# Case study: a nanobody on the helical face of a bacterial glycosyltransferase

An isoleucine stands exposed on a helix of this target, with a lysine on one side and an aspartate and a glycine on the other. A binder that settles here must cover a greasy side chain while satisfying the charges around it. The target is a family 9 glycosyltransferase (heptosyltransferase) from Flavobacterium, and the sequence shown may be one domain of it. The binder is a single-domain antibody, a nanobody, whose three loops (CDR1, CDR2 and CDR3) meet the target.

Target sequence: MLSIIGSSLDKTYPLDYMSKLIDFIAAKGDVNLLFNYMPQQNEAAKIIYDGCTEATKSKIYPTALGKNIREFIAIMDSCYLIIGNDGGAINMAKALEKPSFIVFSPWIDKKGWATFEDGINHISLHLQEFKPNLFRGKSAKIIKKETAEFYREFTPELIYPKLSTFLKTHLK

Starting binder sequence: EVQLVESGGGLVQTGDSLRLSCAASGSTSSINAMAWFRQAPGKQRELVARVYRDGRTYYADFAKVRFTISRDTAKQTVYLQMSSLRPEDTAVYYCAVWIMLTKYWGQGTQVTVSS

Predicted starting complex, target first:
């Protein structure tokens, strides 16, 4: 399952970068890619979908929408893992003990997530782990106002190494 | 926060070529995609083509053969090269950009193709 849109505007990985991550995931094996997003997010989901290669698009199933918590649990339970933005889908995957890979927004403090991470089954990435100097002398309020600019520094190339290891561990 | 200026529209004959331009100014560093849409009289606005920040492209089926979208990243300008124009290509052509989840529109430029 792919959590392609975050819970808010400032918790959503850039749409063009998300397309690159999806292409990377699709290239790792014979996989089915379930897009998880709200119906109101259809345009953003289409931008991500259209940005993928034709080979990747053949593996995407955009109809995996949970209308209620029971439908979402059933769909999630049929998936091997979840990858994507911080939001309700990822939090439910943690409760269901599904392997999870989260890309955090630059303005979020992942301290609560860090207590749940095991480095194998539940992984999170934050831009500050790769580019700490960008955050020097900046408050969370300032980083939140400049979220778009910070996210541009969080390129897919920074994510690929840990994502590759996660996929190798959990895709069978 | 972003401003879009379209140019290059006009009256042409069937079989002619035309190049549309759209310059983006203001807060352009966070643009994730740029696109052309068109709206013929009495019809809904439809996507023509989109170009992503990394140069990847998407085309509507009617545009795949005759139209080419491109981007000058230094100028933050998107182009639409239209070839072998037909009367059915007559429309107002709109530039659009996405910053995060928000779409911004240009004012549109008229393209009229006569027989």
């Amino acid at each position: 399952m792919l959590s392609i849109i975050g819970s808010s505007l400032d918790k959503t990985y850039p749409l063009d970068y998300m397309s690159k991550l999806i292409d990377f995931i699709a290239a790792k094996g014979d996989v089915n890619l379930l897009f998880n997003y709200m119906p109101q997010q259809n345009e953003a989901a289409k931008i991500i979908y259209d940005g993928c290669t034709e080979a990747t698009k053949s593996k995407i199933y955009p109809t995996a929408l949970g209308k209620n918590i029971r439908e979402f649990i059933a769909i999630m339970d049929s998936c091997y893992l979840i990858i994507g933005n911080d939001g309700g889908a990822i939090n439910m995957a943690k409760a269901l003990e599904k392997p999870s890979f989260i890309v955090f927004s630059p303005w979020i403090d992942k301290k609560g997530w860090a207590t749940f991470e095991d480095g194998i089954n539940h992984i999170s990435l934050h831009l500050q782990e790769f580019k700490p100097n960008l955050f020097r002398g900046k408050s969370a309020k300032i980083i939140k106002k400049e979220t778009a600019e910070f996210y541009r520094e969080f390129t897919p190339e920074l994510i690929y190494p840990k994502l590759s290891t996660f996929l190798k561990t959990h895709l069978k | 926060e972003v401003q879009l200026v379209e140019s290059g529209g006009g009256l042409v004959q069937t079989g002619d070529s035309l190049r549309l331009s759209c310059a983006a100014s203001g807060s352009t560093s966070s643009i994730n995609a740029m696109a052309w849409f068109r709206q013929a009289p009495g019809k809904q606005r439809e996507l023509v083509a989109r170009v992503y920040r990394d140069g990847r492209t998407y085309y509507a089926d009617f545009a795949k053969v005759r139209f080419t979208i491109s981007r000058d990243t230094a100028k933050q300008t998107v182009y639409l090269q239209m070839s072998s124009l037909r009367p059915e290509d007559t429309a107002v052509y709109y530039c659009a950009v996405w910053i995060m989840l928000t779409k911004y529109w240009g004012q549109g430029t008229q393209v009229t193709v006569s027989s």

Numbering runs sequentially along each chain, so binder positions do not follow an antibody numbering scheme. Both the structures and the binding outcomes described here are computed from modelled interfaces, not measured; whether any of these designs binds in reality is unknown.

The exposed isoleucine is the target's Ile47. In the starting model, binder residues Arg50, Tyr52 and Trp98 lie against it, and Arg50 also forms a salt bridge with the target's Asp50. Elsewhere in CDR2, Asp54 pairs with the target's Lys20 and Arg56 with its Asp23, while Arg53 sits close to the target's Arg152. In CDR3, Leu101 fills a mostly nonpolar recess formed by the target's Ile5, Leu9, Thr12 and Leu15. Met100 rests on Leu9 and Ala148, and Lys103 pairs with Glu43. Each mutant below is compared with the parent sequence, meaning the best design reached so far.

## Ser29Phe + Tyr58Gly

Given Ser29Phe + Tyr58Gly, the model would expect binding that is diminished, and the parent sequence stands. In the parent, CDR1 residue Ser29 only grazes the target's Arg152, whereas CDR2 residue Tyr58 lies against the target's Asp50. The mutant has no reliably placed interface, so its new contacts cannot be read. Glycine has no side chain with which to replace the tyrosine's contact, which may contribute, but the two substitutions are not separated here.

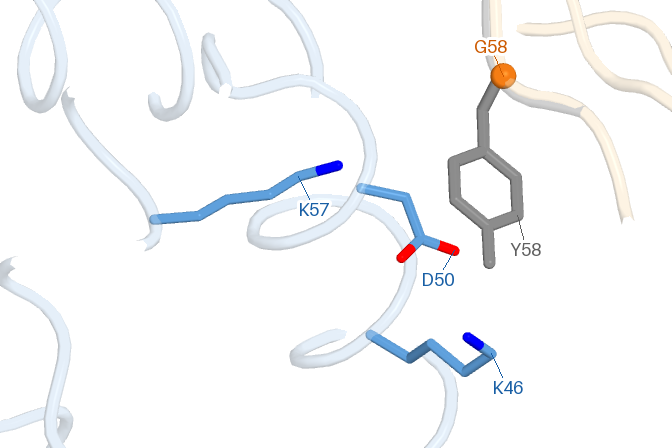
Tyr58Gly in the binder, modelled onto the parent's pose, with the old side chain in gray, the new one in orange and the target's Lys46, Asp50 and Lys57 in blue. Here and below, any dashes link polar atoms that lie close in one sampled model; the text follows the consensus of the predictions, so the two can differ.

## Leu101Lys

The Leu101Lys mutant shows reduced predicted binding to the target, so the parent sequence is kept. Leu101, in CDR3, is the residue that fills the recess of Ile5, Leu9, Thr12 and Leu15 on the target. With lysine there, the model no longer places the interface with confidence. The likely reason is polarity: a charged side chain is poorly suited to a largely nonpolar recess that leucine fills well.

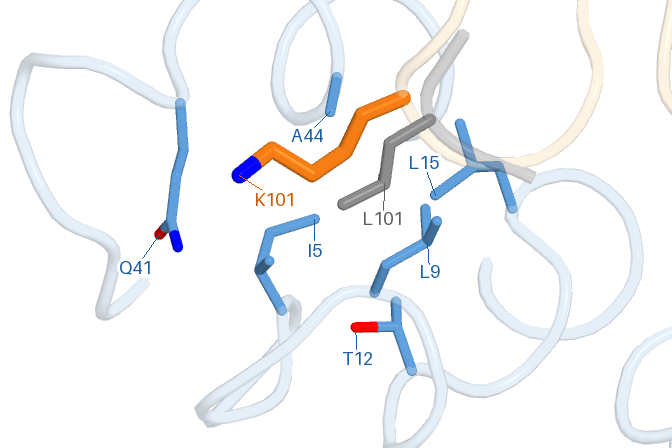
Leu101Lys in the binder, modelled onto the parent's pose, beside the target's Ile5, Leu9, Thr12, Leu15, Gln41 and Ala44.

## Ser30Glu

What Ser30Glu does to binding, by prediction, is weaken it; the parent sequence is unchanged. Ser30 belongs to CDR1 and touches the target's Ala148, Glu149 and Arg152 only lightly. The glutamate version yields no trustworthy placement. One plausible inference is that a negative charge is unwelcome near the target's Glu149, even though Arg152 is also close by.

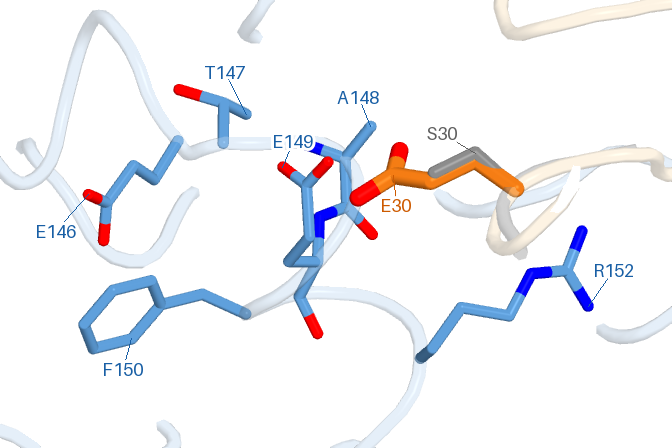
Ser30Glu in the binder, modelled onto the parent's pose, beside the target's Glu146, Thr147, Ala148, Glu149, Phe150 and Arg152.

## Arg53Ser

For Arg53Ser against this target, the prediction is strongly favorable, and the mutant becomes the new parent sequence. In the old parent, CDR2 residue Arg53 lies against the target's Arg152, placing two positive charges close together. Serine removes that clash of like charges and, in the model, forms hydrogen bonds with the target's Asp16 and Arg152. Relief of the repulsion probably accounts for much of the large predicted gain.

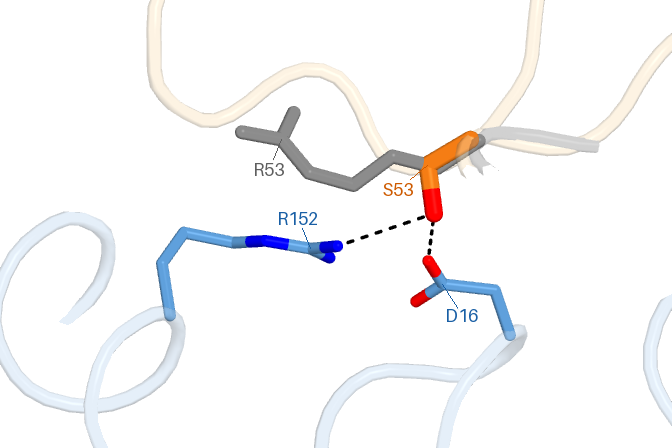
Arg53Ser in the binder, beside the target's Asp16 and Arg152.

## Ser30Asp + Arg50Ser

Carrying Ser30Asp + Arg50Ser, the binder is probably a much weaker one than the parent sequence, which is retained. Before the change, Ser30 rests on the target's Ala148, while Arg50 in CDR2 covers Ile47 and forms a salt bridge with Asp50 on the target. Afterward, neither residue can be placed with confidence. Serine is too short and uncharged to replace the arginine's salt bridge, a likely part of the loss, though the pair does not show how the damage divides.

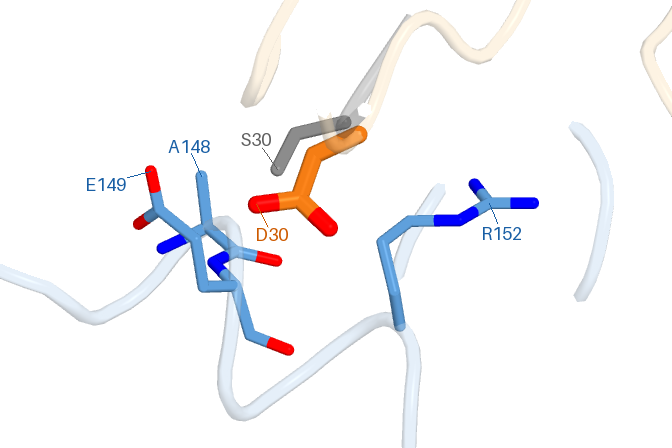
Ser30Asp in the binder, modelled onto the parent's pose, beside the target's Ala148, Glu149 and Arg152.

## Ile99Val

When introduced into this binder, Ile99Val has essentially no predicted effect on binding to the target, and the parent sequence is not replaced. Ile99 is in CDR3, at the margin of the interface, with only a light touch on the target's Ala148. Valine keeps that same slight contact. The two side chains are both aliphatic and differ little in size, so a small change at a marginal position plausibly goes unnoticed.

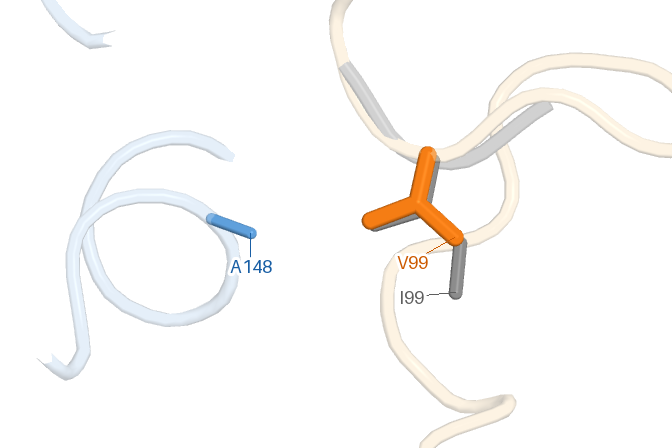
Ile99Val in the binder, beside the target's Ala148.

## Asn32Ala + Met100Gln + Lys103Ala

Given Asn32Ala + Met100Gln + Lys103Ala, the model would expect binding that is improved, and this triple mutant becomes the parent sequence. Asn32, in CDR1, gives up a hydrogen bond to the target's Arg152, and Ala32 rests on Asp16 instead. In CDR3, Gln100 stays against Leu9 and Ala148 and adds a hydrogen bond to the backbone of Leu9, while losing Met100's contacts with Asp10 and Tyr151. Lys103 loses its salt bridge with Glu43, and Leu101 no longer touches Leu15. These contacts do not clearly explain the gain, and no single substitution can be credited.

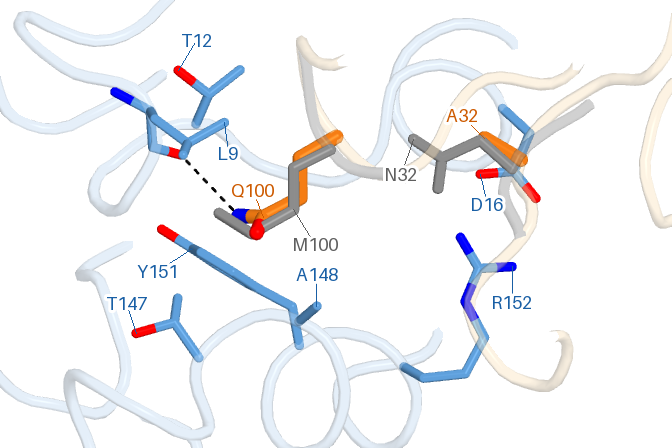
Met100Gln and Asn32Ala in the binder, beside the target's Leu9, Thr12, Asp16, Thr147, Ala148, Tyr151 and Arg152.

## Tyr52Phe

The Tyr52Phe mutant shows practically unchanged predicted binding to the target, and the parent sequence remains in place. Tyr52, in CDR2, lies over the target's Asp16, Ile47, Asp50 and Gly51 and forms hydrogen bonds to the backbone of Ile47 and Gly51. Phenylalanine loses those bonds and the contact with Asp16 but still covers Ile47, Asp50 and Gly51. The result suggests that the aromatic ring matters more here than the hydroxyl group.

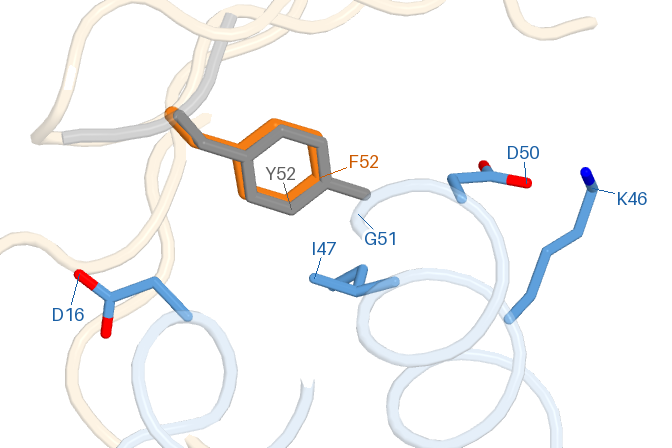
Tyr52Phe in the binder, beside the target's Asp16, Lys46, Ile47, Asp50 and Gly51.

## Gln100Met

What Gln100Met does to binding, by prediction, is leave it about as it is; the parent sequence is kept. This reverses one of the three substitutions brought in together earlier. The hydrogen bond to the backbone of the target's Leu9 goes, while Met100 touches Leu9, Asp10, Thr147, Ala148 and Tyr151. Wider contact may compensate for the lost bond. Glutamine at 100 therefore seems not to be what lifted the triple mutant, leaving Asn32Ala, Lys103Ala or a combined effect as possible sources.

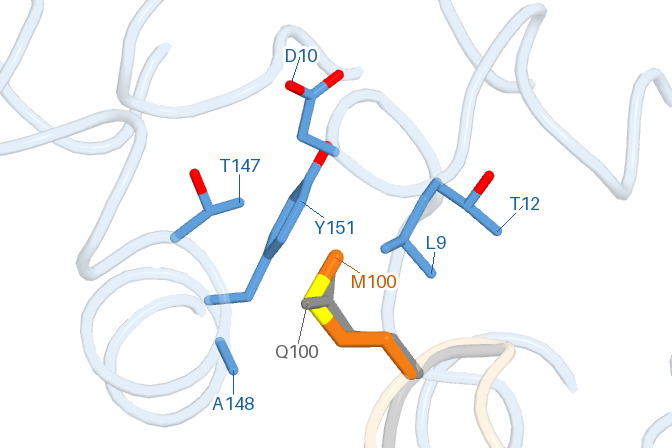
Gln100Met in the binder, beside the target's Leu9, Asp10, Thr12, Thr147, Ala148 and Tyr151.

## Ala32Ser + Gln100Met + Thr102Asp

For Ala32Ser + Gln100Met + Thr102Asp against this target, the prediction is strongly unfavorable, and the parent sequence holds. Ser32 keeps the contact with the target's Asp16 and even adds hydrogen bonds to Asp16 and Arg152. Met100 makes the same contacts as it does alone, and Asp102, like Thr102, only brushes Leu9. The contacts do not account for so large a drop. Since Gln100Met is nearly neutral by itself, suspicion falls on Ala32Ser, Thr102Asp or the combination.

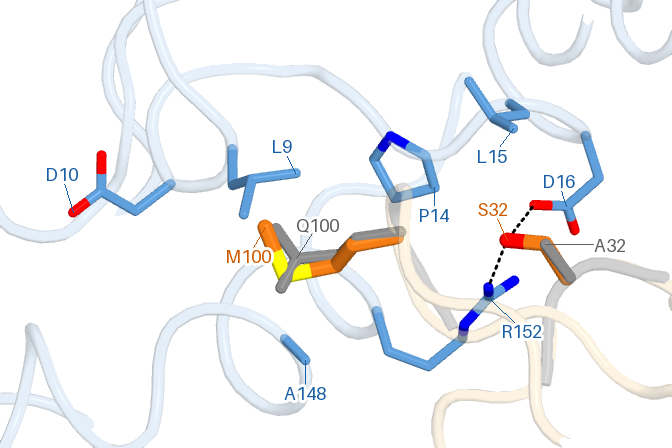
Gln100Met and Ala32Ser in the binder, beside the target's Leu9, Asp10, Pro14, Leu15, Asp16, Ala148 and Arg152.

## Ala32Arg + Arg50Lys + Tyr52Lys

Carrying Ala32Arg + Arg50Lys + Tyr52Lys, the binder is probably far weaker than the parent sequence, which stays. The parent's Ala32 touches the target's Asp16, Arg50 bridges to Asp50, and Tyr52 spreads over Ile47 and its neighbors. None of the three replacements is placed reliably. Lysine at 52 has no aromatic ring to cover Ile47, a probable contributor, but the individual effects remain tangled.

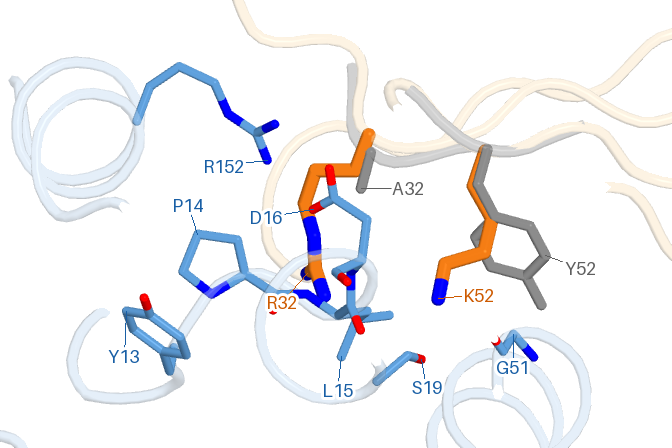
Tyr52Lys and Ala32Arg in the binder, modelled onto the parent's pose, beside the target's Tyr13, Pro14, Leu15, Asp16, Ser19, Gly51 and Arg152.

## Ser30Leu + Ala32Tyr + Arg56Lys

When introduced into this binder, Ser30Leu + Ala32Tyr + Arg56Lys severely impairs predicted binding to the target, and the parent sequence is unaltered. In the parent, Ser30 meets the target's Ala148, Ala32 meets Asp16, and Arg56 pairs with Asp23 while hydrogen bonding to the backbone of Gly51. The mutant's interface is too uncertain to interpret. Tyrosine is much larger than alanine and may crowd position 32, though no one substitution can be blamed.

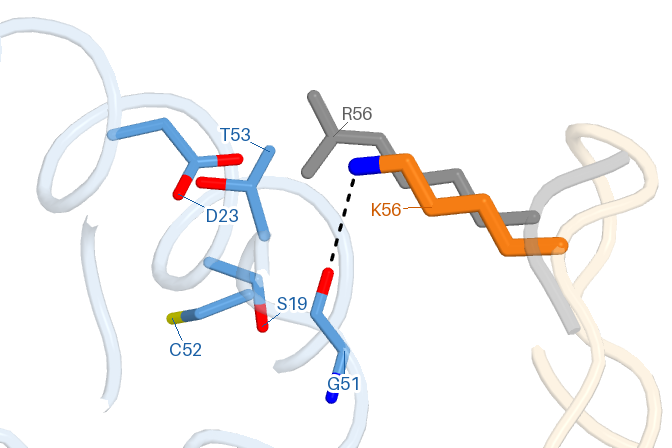
Arg56Lys in the binder, beside the target's Ser19, Asp23, Gly51, Cys52 and Thr53.

## Tyr52Ser + Tyr58Val

Given Tyr52Ser + Tyr58Val, the model would expect binding that is greatly diminished, so the parent sequence carries on. Both tyrosines are in CDR2: Tyr52 covers the target's Ile47 and touches Asp16, Asp50 and Gly51, and Tyr58 lies against Asp50. Neither replacement has a dependable position. The pair removes two aromatic rings at once, which likely strips away much of the contact surface; their separate shares are unknown.

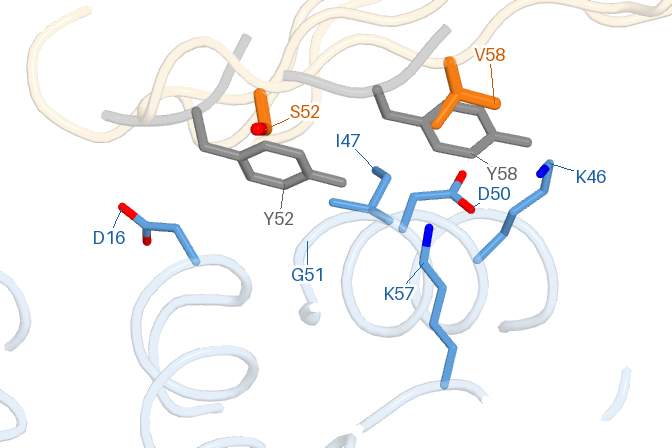
Tyr52Ser and Tyr58Val in the binder, beside the target's Asp16, Lys46, Ile47, Asp50, Gly51 and Lys57.

## Ser30Ala + Ala33Val

The Ser30Ala + Ala33Val mutant shows improved predicted binding to the target and becomes the parent sequence. Both positions are in CDR1. Ala30 keeps the contact with the target's Ala148 and gains one with Arg152. Val33 reaches the target's Ile47, which Ala33 does not, and Gln100 gains a hydrogen bond to the backbone of Thr12. Valine's extra nonpolar bulk against Ile47 is a reasonable partial explanation, but the two substitutions arrive together and share the credit.

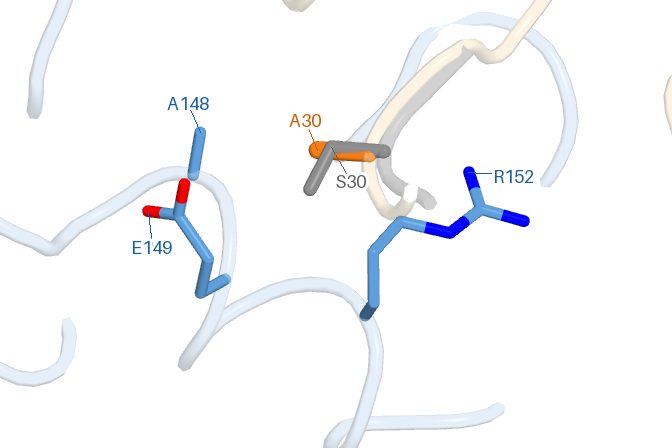
Ser30Ala in the binder, beside the target's Ala148, Glu149 and Arg152.

## Arg56Gln

What Arg56Gln does to binding, by prediction, is weaken it, and the parent sequence stays as it is. Arg56 in CDR2 now forms hydrogen bonds to the backbone of the target's Asp16 and Gly51. Glutamine keeps the bond to Gly51 and rests against that residue, but loses the one to Asp16. Being shorter and uncharged, it is probably a poorer partner for this part of the target, where Asp16 and Asp23 lie nearby.

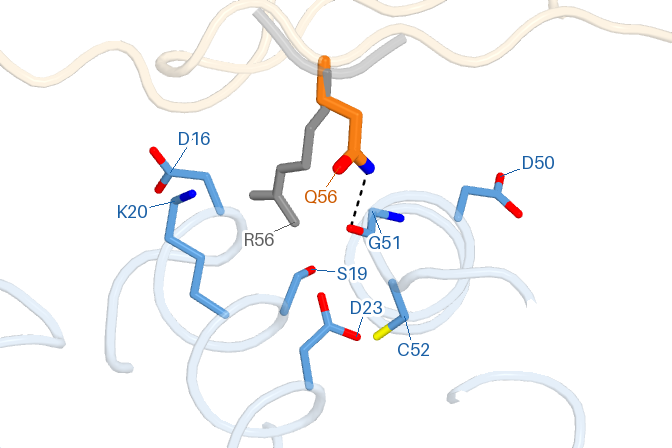
Arg56Gln in the binder, beside the target's Asp16, Ser19, Lys20, Asp23, Asp50, Gly51 and Cys52.

## Ala32Val + Tyr58Gly

For Ala32Val + Tyr58Gly against this target, the prediction is strongly unfavorable, and the parent sequence is retained. Val32 still touches the target's Asp16, as Ala32 does. Gly58, however, has no lasting contact with the target, so the tyrosine's cover over Asp50 is gone, and Gln100 loses its hydrogen bond to the backbone of Thr12. Loss of the aromatic side chain is a likely factor, although Ala32Val cannot be cleared.

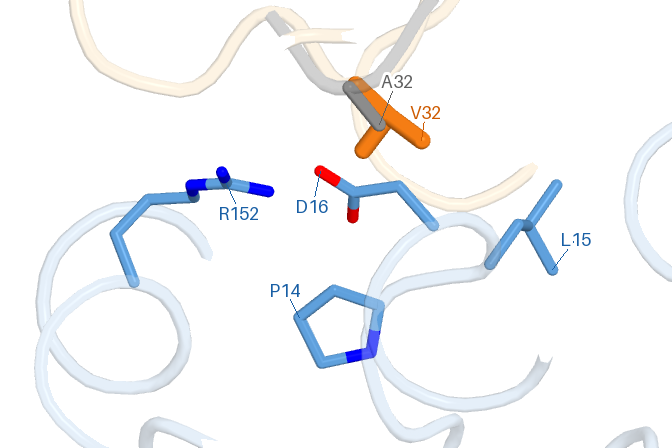
Ala32Val in the binder, beside the target's Pro14, Leu15, Asp16 and Arg152.

## The resulting design

The best design overall is the Ser30Ala + Ala33Val mutant, which also carries Arg53Ser, Asn32Ala, Met100Gln and Lys103Ala. It is predicted to bind far better than the starting sequence, and its modelled interface is confident.

Final binder sequence: EVQLVESGGGLVQTGDSLRLSCAASGSTSAIAVMAWFRQAPGKQRELVARVYSDGRTYYADFAKVRFTISRDTAKQTVYLQMSSLRPEDTAVYYCAVWIQLTAYWGQGTQVTVSS

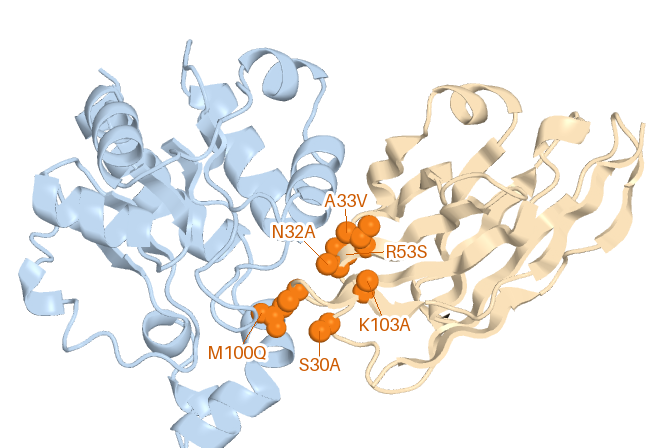
The whole final complex, with the target in pale blue, the binder in pale orange and the side chains that differ from the start as orange spheres.

## What this target wants from a binder

The predictions favor a nonpolar center ringed by well-matched polar contacts. Around the target's Ile47, they favor an aromatic side chain at binder position 52: phenylalanine serves about as well as tyrosine, while mutants with lysine or serine there fare far worse, always alongside other changes. Valine at 33 appears in a favorable pair. Leucine at 101 suits the recess around Leu9, and lysine there is predicted to hurt.

Charge has to match its surroundings. Arginine at 56 is favored over glutamine, and arginine at 50 has a clear partner in the target's Asp50, though its replacements were tried only in combinations. Near the target's Arg152, a small polar serine at 53 is strongly preferred to arginine. At position 30, glutamate is unfavorable, and aspartate appears in a poor pair; alanine belongs to a favorable one.

Tyrosine at 58 is best kept, since every mutant lacking it is predicted to be weaker, although none tests it alone. Alanine at 32 is a prudent choice for similar reasons: mutants with serine, arginine, tyrosine or valine there all fare far worse, but always with other substitutions. Positions 99 and 100 are more forgiving, accepting isoleucine or valine and glutamine or methionine, respectively.